The target is large ribosomal subunit protein bL21, from bacteria.

Target sequence: MYAVIKTGGKQYRVAAGEKLKVEQLAGEVGAAVTIGDVLLVSDGEALRVGAPRVTGASVTATVLAHGRGDKIGIFKMRRRKHYRKNQGHRQNYTELRIDSING

Starting nanobody, numbered sequentially along the chain: EVQLVESGGGLVQPGGSLRLSCAASGFTEDDDYWSWVRQAPGKGLEWIGRIFSSGRTNYNPSLKSLVTISRDNSKNTLYLQMNSLRAEDTATYYCARLLVDRRDPQGVQMIWGQGTTVTVSS

Modelled complex:
Amino acid sequence: MYAVIKTGGKQYRVAAGEKLKVEQLAGEVGAAVTIGDVLLVSDGEALRVGAPRVTGASVTATVLAHGRGDKIGIFKMRRRKHYRKNQGHRQNYTELRIDSING
Amino acid sequence: EVQLVESGGGLVQPGGSLRLSCAASGFTEDDDYWSWVRQAPGKGLEWIGRIFSSGRTNYNPSLKSLVTISRDNSKNTLYLQMNSLRAEDTATYYCARLLVDRRDPQGVQMIWGQGTTVTVSS
Repeated sequence: MYAVIKTGGKQYRVAAGEKLKVEQLAGEVGAAVTIGDVLLVSDGEALRVGAPRVTGASVTATVLAHGRGDKIGIFKMRRRKHYRKNQGHRQNYTELRIDSING
Repeated sequence: EVQLVESGGGLVQPGGSLRLSCAASGFTEDDDYWSWVRQAPGKGLEWIGRIFSSGRTNYNPSLKSLVTISRDNSKNTLYLQMNSLRAEDTATYYCARLLVDRRDPQGVQMIWGQGTTVTVSS
């Protein structure tokens, strides 16, 4: 069972028990977060797809950490790479543990 | 940039058949899948089925006997064959595709077409 969620303008495929770094969210480390922007839920052969959101679906996660500047694309700051406009810019992120997919 | 365009919708009599097409542009040959989804007037979305790059399909069990999904990789086109159509099959039909980022398997992008309308009426 997995879901596609949208947060911080990006979309992620997630399953319960996975860790995920996303655009910064509010909340203290250890706090529960509910993500309501669920675009898709796949459960065995069943697939629920939203337009844009699956009604009644959500993902519950726990905040593990907040950090800055370490998304993969930012680490590879080379001239004329696809990340050239990211030079000198750090991105705030929140690391989550996905606890459950509801709906 | 990936774009999806559905076609083949229209008016069809009950008991009739119809084949819908979804042409993709900008497609890469990644291990992704395409889906057909429909929305009847005033109703929520109903997933019809999906087809993987391997050709394997999964269908909504309630529709499995009525539909067949196929793809033609040389034309970058997805098809939906519908048979024994009934008034309740009247809907806007969309194709949708989940693109997976090869560099980040948790990163995805959900792409939708504009929809094509099928009306089943005598």

All structures and outcomes described here are computed predictions that have not been verified by measurement.

Is the G107R variant worse at binding the target than the starting nanobody? No, it is predicted to be far better. The binder's G107, in CDR3, only grazes target Q11, whereas arginine lies against target K10 and Y12. The added packing probably outweighs the cost of bringing a positive charge near that lysine. This variant becomes the parent sequence, the best design so far and the one on which new replacements are made.

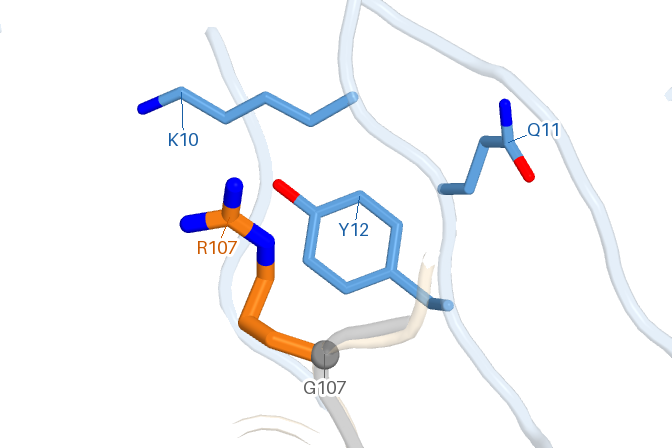
G107R beside target K10, Q11 and Y12, with the old side chain in gray, the new one in orange and target residues in blue. Dashes in these pictures mark polar contacts in a single prediction; the text counts only contacts that most of the models share.

Where does the P105N+Q106W variant stand relative to the parent sequence? Far behind it in predicted binding. The binder's P105 only brushes target R13, but its Q106 pairs backbone to backbone with that arginine, hydrogen-bonds to target E18 and the K19 backbone, and rests on target L20. The variant cannot be placed reliably on the target, so contacts do not explain the loss, and neither replacement can be blamed alone. Both are dropped.

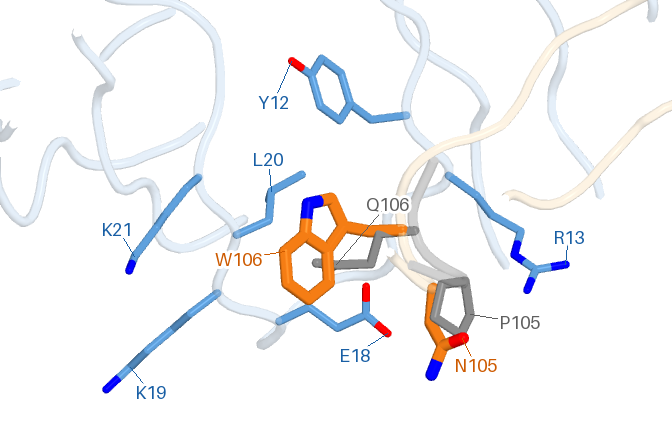
P105N+Q106W with target Y12, R13, E18, K19, L20 and K21.

Would swapping the parent sequence for the Q106Y variant improve binding? No, it is predicted to be a lateral change. Tyrosine gives up glutamine's hydrogen bonds to target E18 and K19, but keeps the backbone pairing with target R13 and packs against E18 and L20. Packing may make up for the lost polar contacts, and the position evidently has room for a ring. The binder keeps Q106.

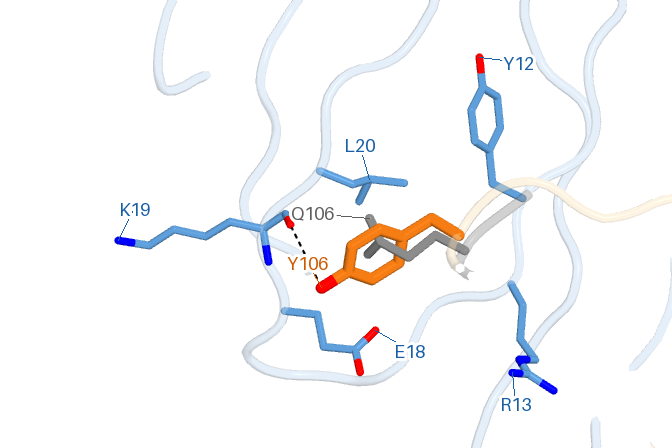
Q106Y among target Y12, R13, E18, K19 and L20.

Is the R107P+Q109E variant worth synthesizing if the goal is tighter binding? No, it is expected to bind worse. Proline still lies against target K10 and Y12, and binder position 109 skims target Q11 either way. Next door, the binder's Q106 trades its backbone pairing with target R13 for a different hydrogen bond to that backbone, loses target E18 and meets Y12. The binder's W47 also leaves target E45. Proline's rigid ring may distort the loop, though this trial alone cannot separate the replacements. Neither is kept.

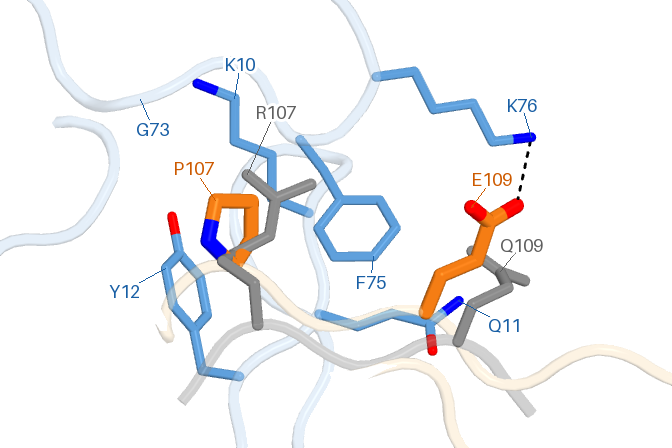
R107P+Q109E with target K10, Q11, Y12, G73, F75 and K76.

What does R107I+Q109E do to complex formation with the target? It is predicted to leave it about the same. Isoleucine keeps the packing on target Y12, while both the contact and the like-charge approach to target K10 disappear. The binder's E109 stays peripheral, and its N58 settles against target E45. This suggests that position 107 can manage without a charge, given nonpolar contact with the tyrosine. The parent sequence stays.

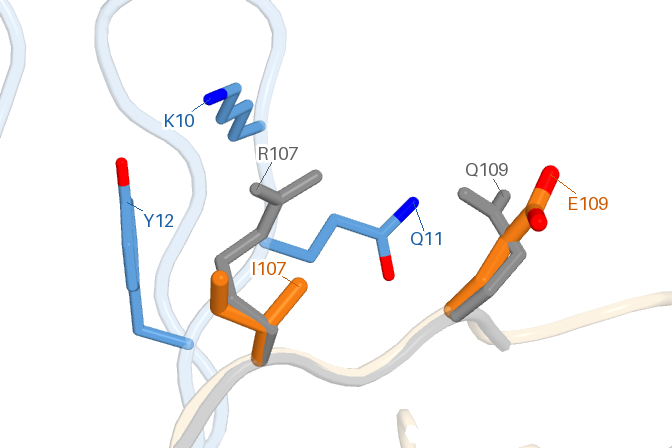
R107I+Q109E beside target K10, Q11 and Y12.

Does Q109E alone damage the interface? No, binding is predicted to hold. Glutamine and glutamate both make only glancing contact with target Q11. Elsewhere, the binder's R107 gains a hydrogen bond to that residue's backbone, and its L98 slips off target V4. The replacement is not kept, but its neutrality points to proline as the likely cause of the R107P+Q109E setback.

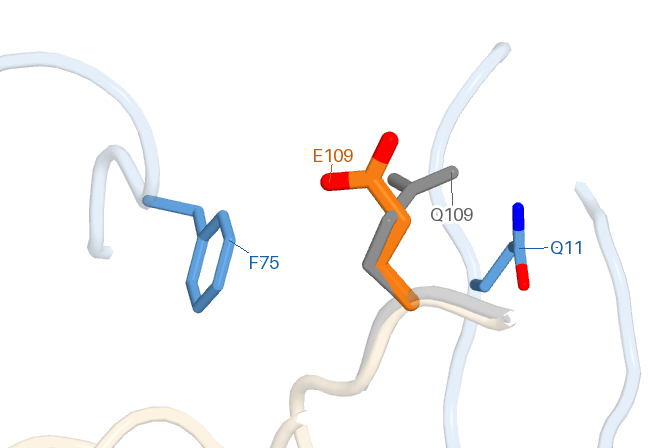
Q109E with target Q11 and F75.

Is the R107Q+Q109G variant worse at binding than the parent sequence? Yes, it is predicted to be worse. Glutamine merely brushes target K10, Q11 and Y12, giving up arginine's packing, and glycine remains at the fringe of target Q11. The binder's W47 and L98 lose contact with target E45 and V4, respectively. Thinner packing, a loop loosened by glycine, or both could be responsible. The pair is discarded.

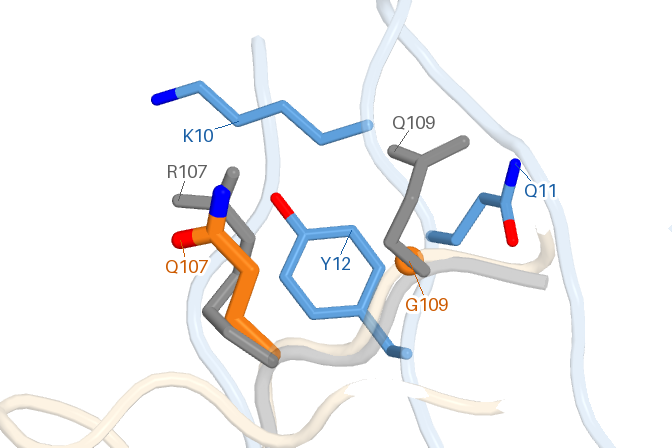
R107Q+Q109G next to target K10, Q11 and Y12.

Where does the V108T variant stand relative to the parent sequence? Far behind, according to the prediction. The binder's V108 nestles among target V4, Q11, Y12 and R13 and pairs its backbone with that of Q11. Threonine is nearly the same shape, with a hydroxyl in place of a methyl. No dependable bound structure emerges for the variant, so the cost of burying that polar group is only a plausible explanation. Valine stays.

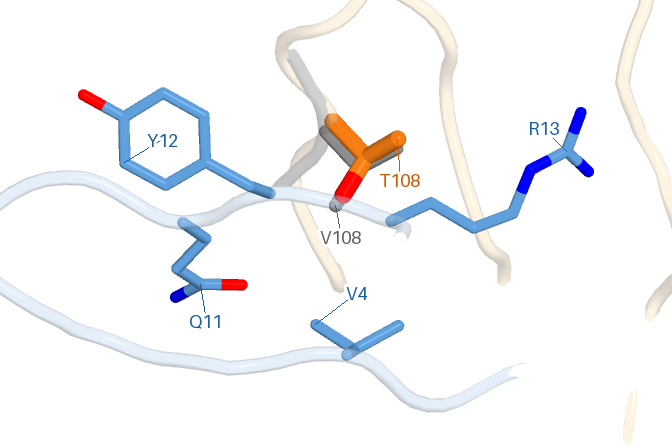
V108T among target V4, Q11, Y12 and R13.

Would swapping the parent sequence for the R50S variant improve binding? No, the modelled change is a sideways step. The binder's R50, in CDR2, hydrogen-bonds to target S42 and the backbone of G44, while serine makes neither bond and only just reaches target L47. Those bonds probably add little, perhaps because water can replace them. R50 is retained.

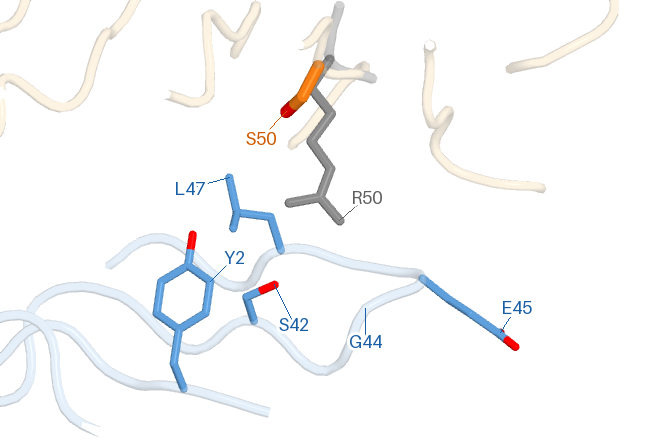
R50S with target Y2, S42, G44, E45 and L47.

Is the R50Y+R107Y variant worth making for tighter binding? No, its predicted binding is worse. The binder's Y50 exchanges the hydrogen bonds to target S42 and G44 for packing on L47, and its Y107 lies against target K10 and Y12 as arginine does. Since R50S loses the same bonds without penalty, the contacts offer no clear explanation. Either ring could be at fault, and neither is carried forward.

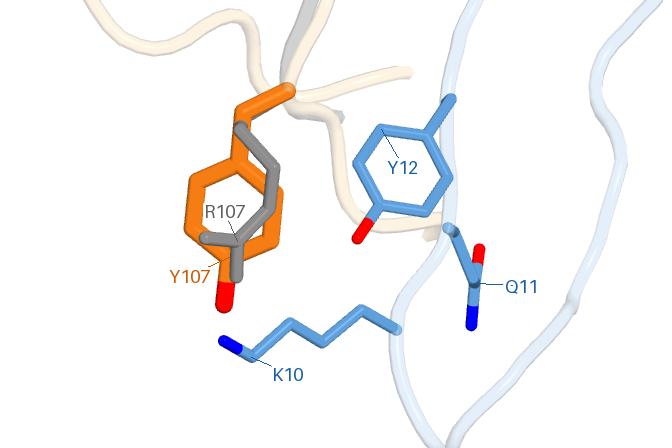
R107Y beside target K10, Q11 and Y12.

How does P105W+M110L affect complex formation? Complex formation is predicted to be favoured. Where the binder's P105 hardly meets target R13, W105 forms a hydrogen bond to it through the backbone. Leucine at 110 preserves methionine's backbone hydrogen bond to target Q11 and its packing on target L40, and the binder's N58 gains contact with target E45. The extra bond may secure CDR3, but neither replacement is tested alone. Both enter the parent sequence.

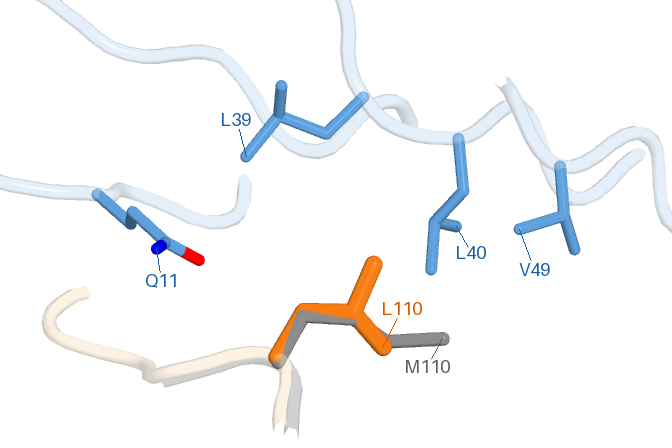
M110L with target Q11, L39, L40 and V49.

Does Y33F damage the interface between binder and target? No, it is predicted to benefit binding. The binder's Y33, in CDR1, hydrogen-bonds to target Y2. Without its hydroxyl, the ring packs against target L47, and the binder's D32 takes over the bond to Y2. Gaining a hydrophobic contact while that tyrosine keeps a partner seems to outweigh two lost contacts, binder L45 with target G50 and binder Q106 with target E18. Y33F joins the parent sequence.

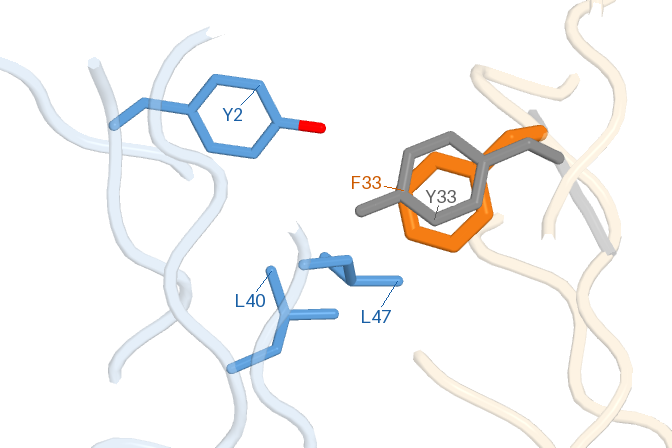
Y33F with target Y2, L40 and L47.

Is the V100I variant a worse binder than the parent sequence? No, the two are predicted to be equivalent. Either side chain only grazes target R13, so the extra carbon appears to find nothing to fill. The binder's W105 loses its backbone hydrogen bond to that arginine without evident cost, a caution against crediting that bond for the earlier gain. V100 remains.

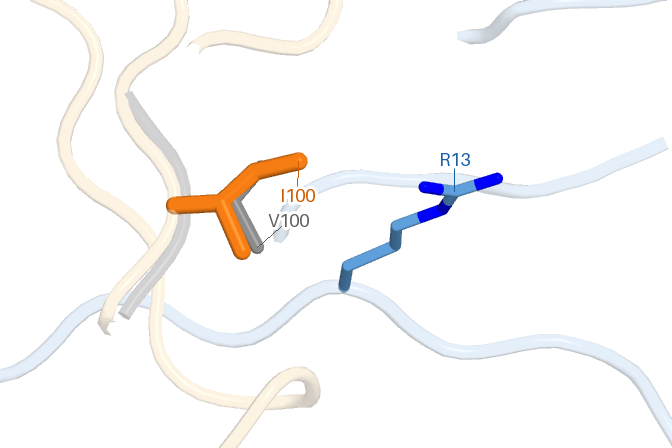
V100I beside target R13.

Where does the Q109L variant stand against the parent sequence? Level with it in computed binding. Leucine, like glutamine and glutamate, scarcely contacts target Q11. Tolerance of polar, acidic and hydrophobic side chains suggests that this one contributes little to the interface. The parent sequence is unchanged.

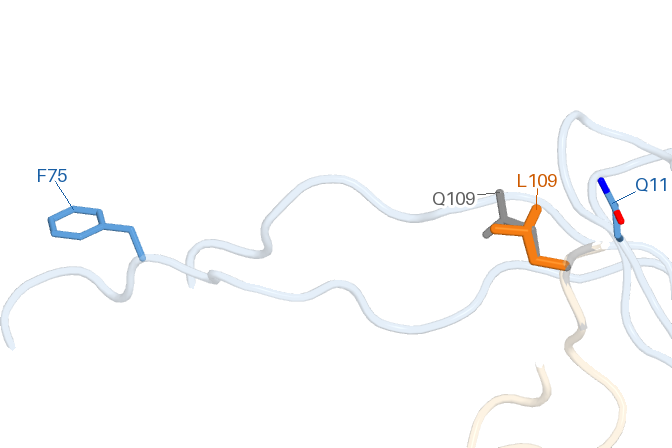
Q109L with target Q11 and F75.

Would moving to the D32S variant improve on the parent sequence? No, predicted binding is about the same. The binder's D32 hydrogen-bonds to target Y2 and forms a salt bridge with target R13, whereas serine only skims both. These polar contacts may repay little more than the cost of stripping water from the charged groups. D32 is kept.

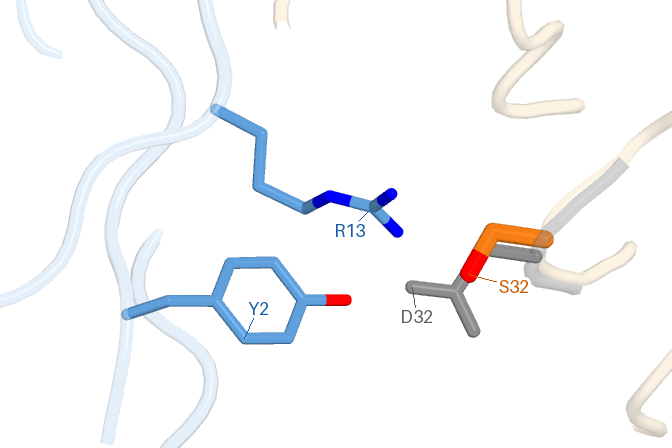
D32S with target Y2 and R13.

Is V108T, made on the current parent sequence, worth synthesizing for tighter binding? No, it is expected to bind worse. Threonine keeps the backbone pairing with target Q11 and the contact with R13, but loses valine's packing on target V4, Q11 and Y12. The binder's W105 also loses its bond to target R13, and new hydrogen bonds from binder N58 and Q106 to target E45 and E18 do not make up the difference. The setback is smaller than before, yet both trials suggest that this site prefers a nonpolar group. Valine is retained.

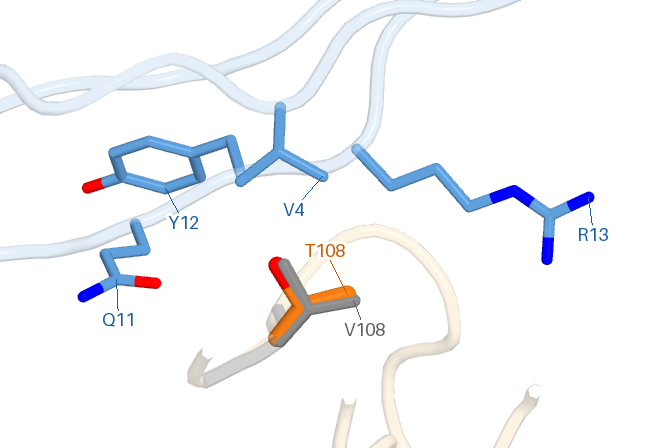
V108T with target V4, Q11, Y12 and R13.

The best design overall carries Y33F+P105W+G107R+M110L. It is predicted to bind far better than the starting nanobody, and its interface is modelled with confidence.

Final sequence: EVQLVESGGGLVQPGGSLRLSCAASGFTEDDDFWSWVRQAPGKGLEWIGRIFSSGRTNYNPSLKSLVTISRDNSKNTLYLQMNSLRAEDTATYYCARLLVDRRDWQRVQLIWGQGTTVTVSS

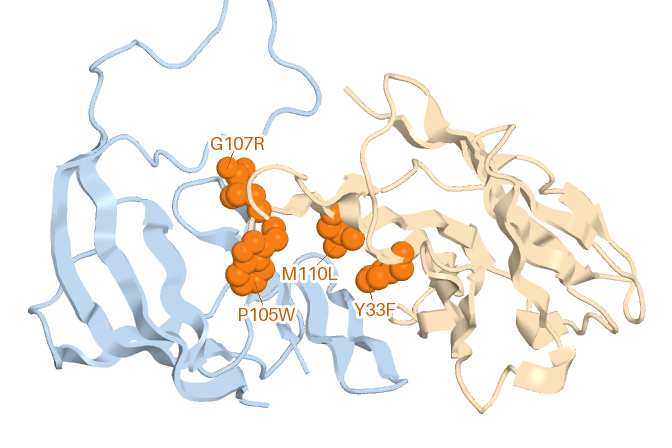
The whole final complex, with the target in pale blue, the binder in pale orange and the side chains that differ from the start as orange spheres.

The predictions favour a binder whose CDR3 runs along the target strand from K10 to R13, with binder positions 106 and 108 pairing backbone to backbone with it. They favour nonpolar valine at 108 and a side chain at 107, arginine or isoleucine, that packs on target Y12 without disturbing this pairing. Glutamine or tyrosine serves at 106, and tryptophan at 105 with leucine at 110 is favoured as a pair. Outside CDR3, phenylalanine at 33 is preferred to tyrosine and lies against target L47.

Binder positions 32, 50, 100 and 109 tolerate the single replacements tried but gain nothing from them, and the polar contacts at 32 and 50 each appear dispensable. The predictions argue against threonine at 108, glycine and probably proline at 107, and the combinations P105N+Q106W, R107Q+Q109G and R50Y+R107Y.